The target is an HTH LytTR-type domain-containing protein from Portibacter, possibly a single domain of it, with the sequence: MYSFVAFCITQNQDMKIINPLIRKEGEINLMTASKAKIKLISSNKIHIIHKADILYLSADSNYCKVVLKSGKKILCSQTLKSVQEKLKSPHFFRCHQSYVFNMNYLESVCSTMSELHLIDGTIVPISRSNRAELKSLLKIWFD

The starting design is a 73-residue minibinder: SPKEKSEEQLREDLKEIRPLLKPQGEVHVEMSEEDYERFIELAQEEGYVAMAYPLKDSGGKRYDVAVAPKLKQ

This is the structural model for those sequences.
């Protein structure tokens, strides 16, 4: 006996249907559909955003500013911690108490590991306590 | 053995899925607390970055493991 799960891994441009082979029951369960979108709540509306469109997040008092690669900015009534917890994605790393960035849009990291640069020219600080972990993640992601 | 075949099939699925993922794509797999460490090892061997997130409703018994293709250098 077998079952298929056709699931869609959505990206900011396309939805893809993946037809993974299902393992025998009781060994390892494959798969829920990709959670490519995130719900963000601002003072005047609800935003449904593809995670791949997110460039970085920053803390703004009790709010979270979500910056998209398009340049659009969403001021969320949710905290940075709350939005980070919803992401559940290896692409996002909290490099500073006030910042979470998307690894896909990393351009460079300075030699002192005190800041990083995103592809749009944004400069994001790296807190001292996060430098070692980021260095390890860079090896995993790019080596 | 059945366990070896299961892991072998998992590697093949990861290989088959990889070209279908855009660079920013990811796949989520739910599994038990006993399985996720080995799955992460397999995924990393197949060229993925993997992270596990405990599912709060499960009392820590089940995990959401997200896998994404490594970025090109």
């Amino acid at each position: 006996m077998y079952s298929f799960v056709a699931f869609c891994i959505t990206q900011n441009q396309d939805m893809k249907i993946i037809n993974p082979l299902i393992r025998k029951e009781g060994e390892i369960n494959l798969m829920t559909a990709s959670k490519a979108k995130i719900k963000l709540i601002s003072s005047n509306k609800i935003h449904i955003i593809h995670k791949a469109d997110i460039l970085y997040l920053s803390a703004d008092s009790n709010y979270c500013k979500v910056v998209l690669k398009s340049g659009k900015k969403i001021l969320c009534s949710q905290t940075l911690k709350s939005v980070q917890e919803k992401l559940k994605s290896p692409h996002f790393f909290r490099c500073h108490q006030s910042y979470v960035f998307n690894m896909n849009y990393l351009e460079s990291v300075c030699s002192t590991m005190s800041e990083l640069h995103l592809i749009d020219g944004t400069i994001v600080p790296i807190s001292r306590s996060n430098r070692a972990e980021l260095k390890s993640l860079l090896k995993i992601w790019f080596d | 053995s059945p366990k070896e075949k299961s892991e072998e099939q998992l590697r093949e699925d990861l290989k088959e899925i990889r070209p279908l993922l855009k660079p920013q794509g990811e796949v989520h797999v739910e599994m038990s607390e006993e399985d996720y460490e080995r799955f992460i090892e397999l995924a990393q061997e197949e060229g993925y970055v993997a992270m596990a997130y405990p599912l709060k409703d499960s009392g820590g018994k089940r995990y959401d493991v997200a896998v994404a293709p490594k970025l090109k250098q």

At the outset, the binder's strands and C-terminal loop cover target residues Lys88 to His91 and a largely hydrophobic patch around Met103, Trp141 and Phe142, while its first helix lies against the target's Ile18 and Arg23. All structures, gains, losses and neutral effects described here are computed rather than measured. Each trial alters the template, meaning the best design so far. Changed positions always belong to the binder, and their contact partners to the target.

The first trial changes glutamate 26 to lysine and alanine 66 to glycine, and comes out far behind in the prediction. In the template, Glu26 hydrogen-bonds to Ser89 from a loop, and Ala66 rests against Pro90 from the third strand. The variant cannot be placed reliably; either charge reversal or a strand loosened by glycine could be responsible.

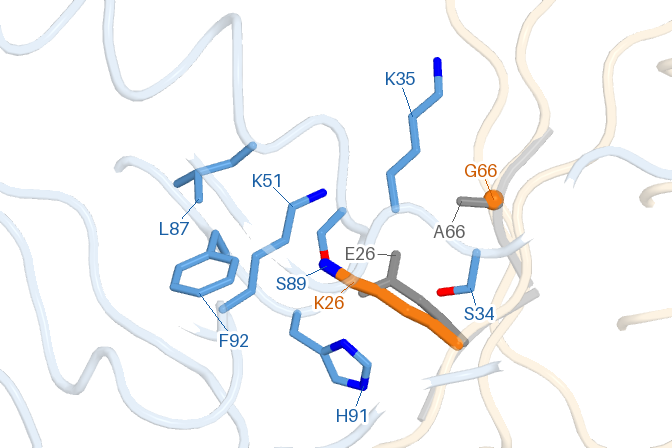
Glutamate 26 to lysine and alanine 66 to glycine, overlaid on the earlier pose, with old side chains gray, new ones orange and target residues, including Lys51 and Ser89, blue. The close-ups each come from a single predicted structure, whose polar contacts are dashed; the text goes by what most predictions agree on, which may be fewer bonds.

Changing aspartate 13 to leucine, glutamate 26 to aspartate and leucine 71 to isoleucine has a roughly neutral predicted effect, and the template stays. In a shifted pose, Leu13 reaches Met31, while Asp26 keeps the Ser89 hydrogen bond and also bonds to Ser34. Ile71 loses Met103, Phe142 and the backbone bond to Trp141, so gains and losses may cancel.

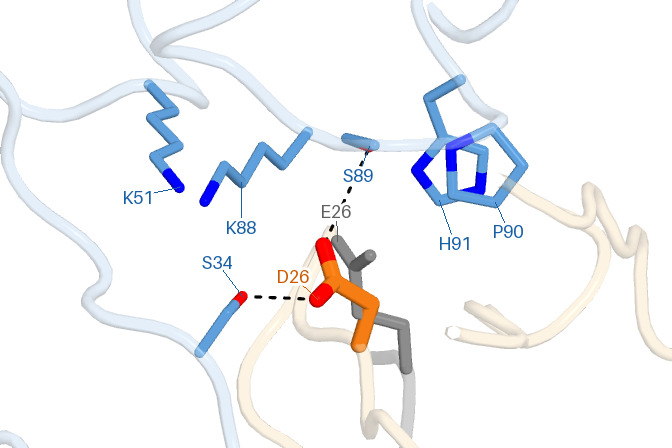
Glutamate 26 to aspartate, with target Ser34, Ser89 and Pro90.

With histidine 28 to threonine and leucine 71 to serine, the design underperforms in silico. No dependable pose emerges. Since His28 only grazes the target, the likelier cause is that a small, polar serine cannot replace Leu71 against Met103, Trp141 and Phe142.

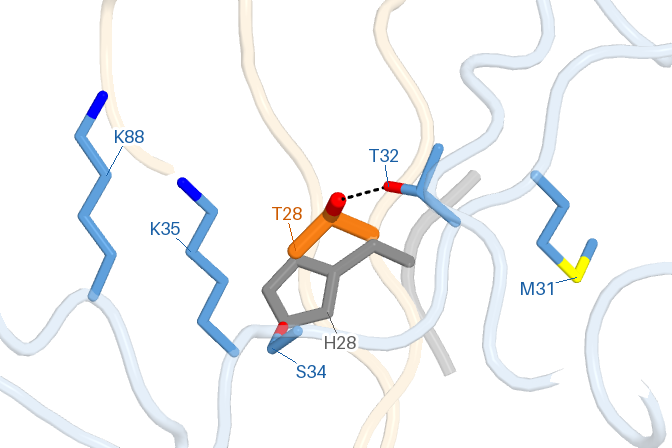
Histidine 28 to threonine, with target Met31, Lys35 and Lys88.

The fourth trial combines glutamine 24 to glutamate, alanine 66 to valine, leucine 71 to alanine and lysine 72 to methionine, and the predicted effect is strongly negative. Leu71's packing and Gln24's hydrogen bond to Tyr105 are both at risk, but the pose is uncertain and no change can be singled out.

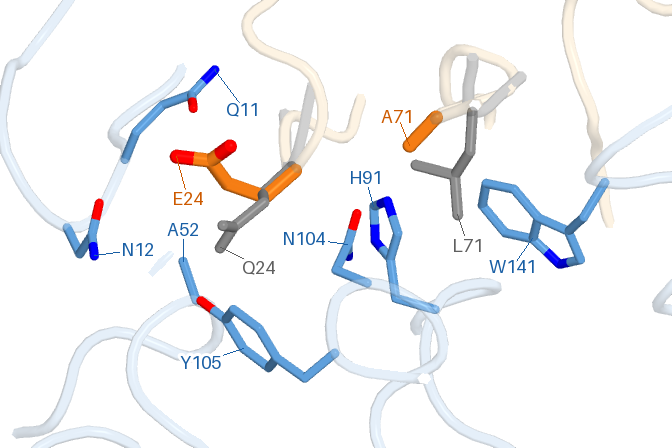
Leucine 71 to alanine and glutamine 24 to glutamate on the earlier pose, with target Tyr105 and Trp141.

Leucine 21 to isoleucine, glutamine 24 to aspartate and leucine 71 to phenylalanine together come out far ahead in the prediction, giving a new template. Phe71 retains leucine's contacts with Met103, Asn104, Trp141 and Phe142, including the backbone bond to Trp141. Asp24 keeps only Ala52, Ile21 has no lasting partner, and the binder shifts so that its Glu26 also bonds to His91. A larger ring plausibly suits the aromatic patch, although its contribution is not isolated.

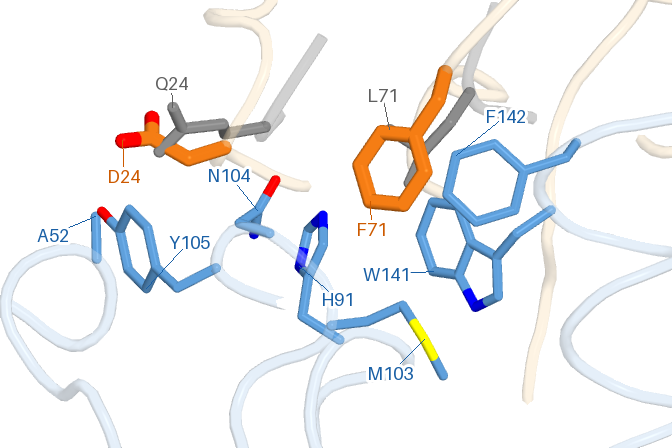
Leucine 71 to phenylalanine and glutamine 24 to aspartate, with target Ala52, Trp141 and Phe142.

The sixth trial, aspartate 13 to threonine with serine 32 to aspartate, comes out about level in the prediction and is not kept. Thr13 merely brushes Val5, and position 32 remains disengaged. A salt bridge appears between binder Asp64 and target Lys35 without evident net benefit.

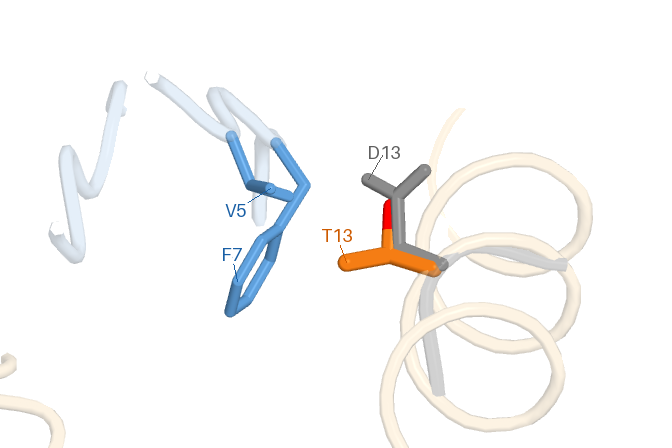
Aspartate 13 to threonine, with the old binder overlaid on the new pose near target Val5 and Phe7.

For aspartate 13 to leucine, aspartate 24 to glutamate and proline 69 to leucine, the predicted effect is large and negative. Asp24 lies against Ala52 and the other original residues make only glancing contact. With no trustworthy new pose, the contacts leave this loss unexplained.

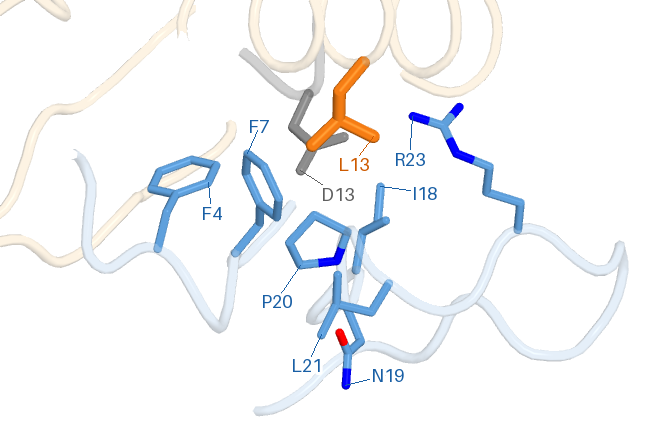
Aspartate 13 to leucine, with target Phe4, Leu21 and Arg23.

Changing methionine 31 to alanine and methionine 51 to glutamate makes little difference in silico, so the template stands. Position 31 gives up Ile28, and position 51 largely withdraws from Pro90, suggesting that neither strand methionine is essential.

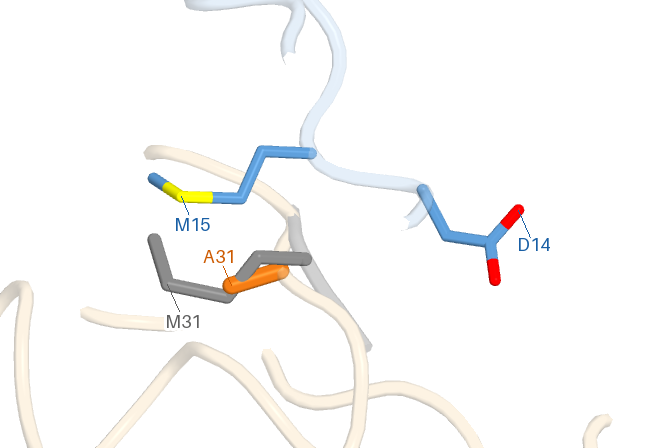
Methionine 31 to alanine, with the old binder overlaid on the new pose near target Asp14 and Met15.

The ninth trial changes valine 49 to isoleucine, tyrosine 53 to glutamine and phenylalanine 71 to valine, and falls far behind in the prediction. In the template, Val49 meets Ile140 and Trp141, Tyr53 lies against Lys88 and bonds to the Ser89 backbone, and Phe71 covers the aromatic patch. The variant's placement is unresolved, but removing both rings could weaken separate anchors at once.

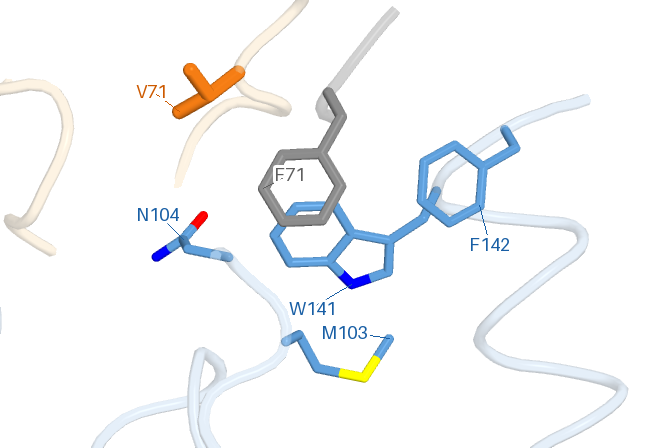
Phenylalanine 71 to valine, with target Met103, Asn104, Trp141 and Phe142.

A variant carrying glutamate 16 to glycine, methionine 51 to tyrosine, aspartate 64 to threonine and phenylalanine 71 to valine underperforms severely in silico. It too lacks a reliable pose. Losing Phe71's packing is again a candidate cause, though glycine may destabilize the first helix and tyrosine may crowd the target's Pro90.

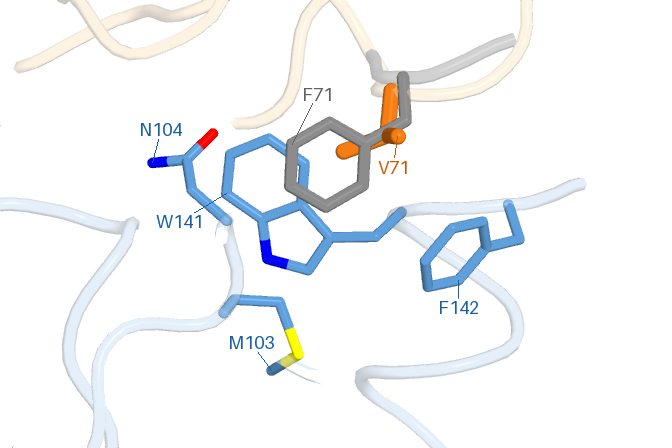
Phenylalanine 71 to valine on the earlier pose, with target Met103, Trp141 and Phe142.

The predicted effect of leucine 10 to alanine and arginine 62 to glutamine is about neutral, and neither is retained. Position 10 exchanges packing against Leu21 for a faint touch on Ile28, and position 62 loses a marginal contact with Asn29. Both appear peripheral.

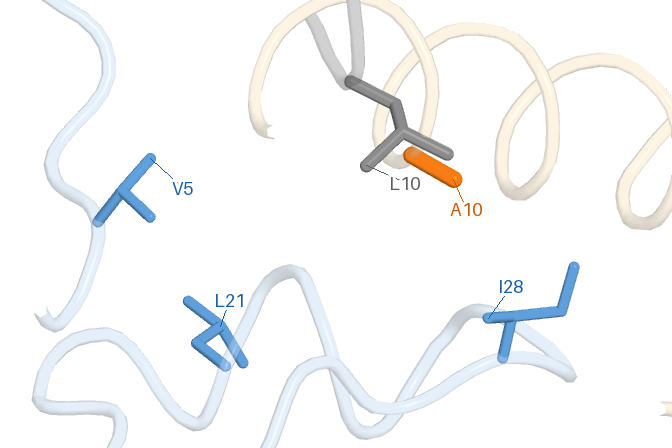
Leucine 10 to alanine, with target Val5, Leu21 and Ile28.

The twelfth trial, glutamine 9 to tryptophan with glutamate 16 to leucine, outperforms the template in silico and replaces it. Neither helix position has a stable partner beforehand. Trp9 now lies against Arg23 and forms a hydrogen bond to it involving the backbone, whereas Leu16 remains free. The shifted pose adds salt bridges from binder Asp13, Asp64 and Lys70 to target Arg23, Lys35 and Asp143, respectively. The broad indole may give the helix a foothold, but the gain belongs to the pair.

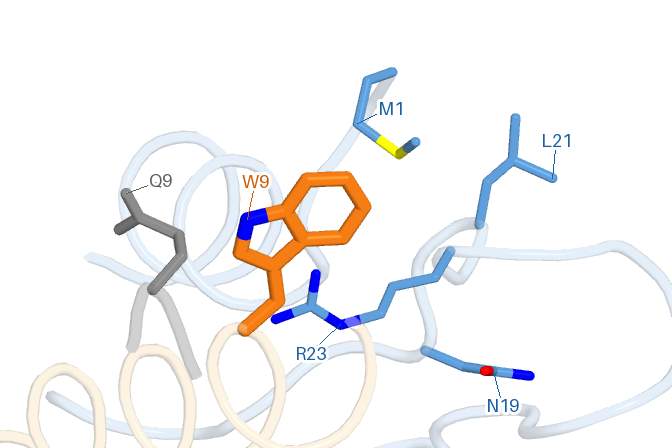
Glutamine 9 to tryptophan, with target Met1, Asn19 and Arg23.

Tyrosine 53 to isoleucine, alanine 68 to serine and phenylalanine 71 to valine have a strongly negative predicted effect. Ile53 keeps Lys88 but, lacking a hydroxyl, loses the Ser89 bond. Ser68 trades Trp141 for a hydrogen bond to His91, and Val71 retains only packing against Trp141. The binder's Glu26 also leaves Ser89 and His91 for Ser34. The new contacts apparently cannot compensate for those lost.

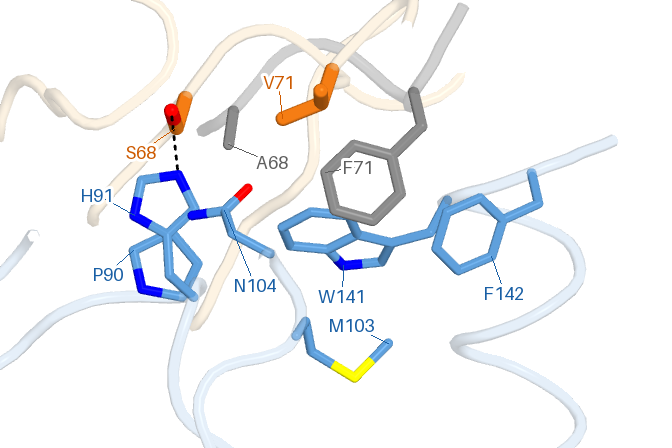
Phenylalanine 71 to valine and alanine 68 to serine, with target His91, Trp141 and Phe142.

With lysine 5 to tryptophan, aspartate 13 to leucine, isoleucine 21 back to leucine and glutamine 44 to glutamate, the design comes out ahead in the prediction and becomes the template. Previously unengaged, positions 5 and 21 now meet Ile22 and Ile9, respectively, while position 44 still has no partner. Leu13 exchanges Phe4 and the Arg23 salt bridge for Val5, Ile17 and Leu30, and the binder's Trp9 settles against Ile17, Asn19 and Ile28. A broader hydrophobic helix face probably helps. Because Leu13 also occurs in a neutral and an unfavorable trial, any benefit from it seems to depend on context.

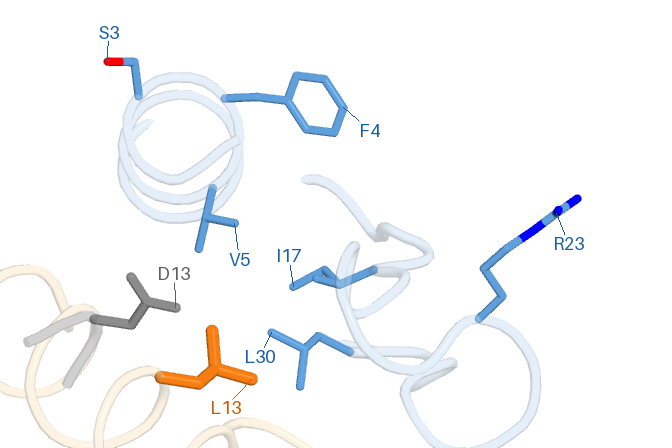
Aspartate 13 to leucine, with target Val5, Ile17, Arg23 and Leu30.

Changing leucine 21 to glutamate and glutamate 26 to methionine leaves the design far behind in the prediction. No convincing pose is found. The first change puts charge where leucine meets Ile9, and the second removes a carboxylate that pairs with Lys51 and bonds to Ser89 and His91. Either mismatch could explain the loss.

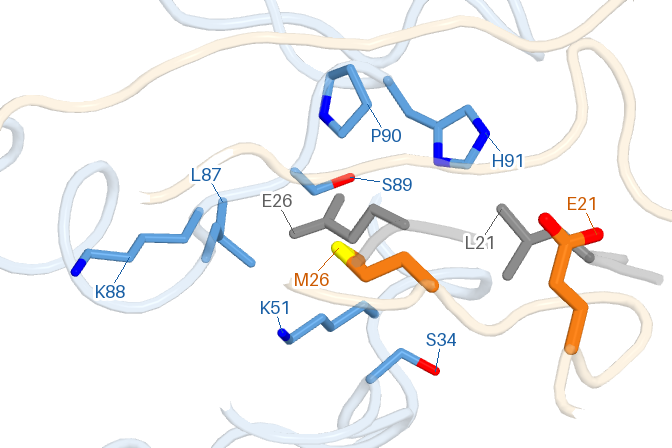
Glutamate 26 to methionine and leucine 21 to glutamate, with target Lys51, Ser89 and His91.

The sixteenth trial combines leucine 16 to isoleucine, valine 49 to serine, tyrosine 53 to phenylalanine and alanine 66 to glutamine, and greatly underperforms in silico. Its geometry is uncertain, and several causes are plausible. Leu16 by now contacts Tyr2 and Val5, serine is a poor match for target Ile140 and Trp141, phenylalanine lacks the hydroxyl for bonding to Ser89, and glutamine may crowd Pro90.

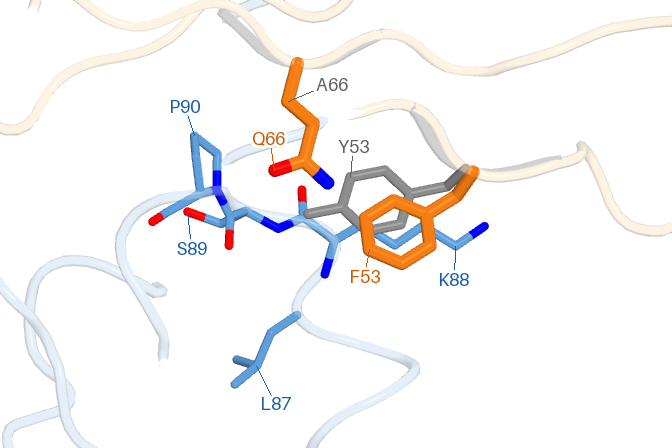
Tyrosine 53 to phenylalanine and alanine 66 to glutamine on the earlier pose, with target Lys88, Ser89 and Pro90.

For serine 6 to histidine, leucine 10 to valine and proline 23 to isoleucine, the predicted effect is negative. His6 makes fuller contact with Ile22, and the other two positions stay marginal. The cost may be indirect, as binder Leu13, Val27 and Tyr53 lose packing against Leu30, Thr32 and Ser89, respectively.

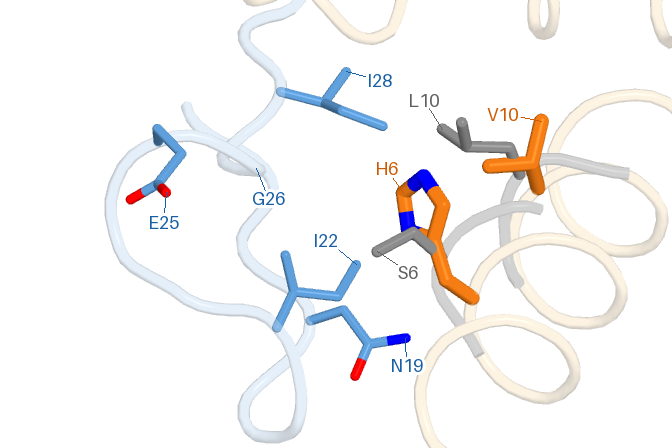
Serine 6 to histidine and leucine 10 to valine, with target Ile22 and Ile28.

The best design is that of the fourteenth trial, which has a confidently modelled interface and comes out far ahead of the start in the prediction. It carries Trp5, Trp9, Leu13, Leu16, Asp24, Glu44 and Phe71 as new residues: SPKEWSEEWLRELLKLIRPLLKPDGEVHVEMSEEDYERFIELAEEEGYVAMAYPLKDSGGKRYDVAVAPKFKQ

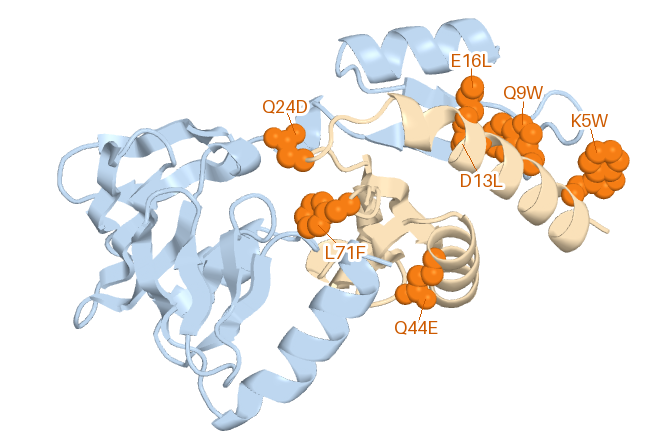
The final complex, with the target pale blue, the binder pale orange and side chains that differ from the start as orange spheres.

The predictions favor a binder that covers two hydrophobic regions of this target and satisfies the polar groups nearby. Position 71 calls for a large nonpolar side chain against Met103, Trp141 and Phe142, with phenylalanine in the best designs and support from binder Val49 and Ala68. Along the first helix and the following loop, tryptophans at 5 and 9 and aliphatic residues at 13, 16, 17, 20 and 21 suit the target's N-terminal region. The favored polar contacts come from an acidic residue at 26, facing Lys51, Ser89 and His91, and a tyrosine at 53, bonding to the Ser89 backbone, with salt bridges from positions 64 and 70 alongside. Small residues at 71, loss of the acid at 26 and replacement of Val49, Tyr53 or Ala66 in the binder all accompany predicted losses and are best avoided, although each is tested only together with other changes.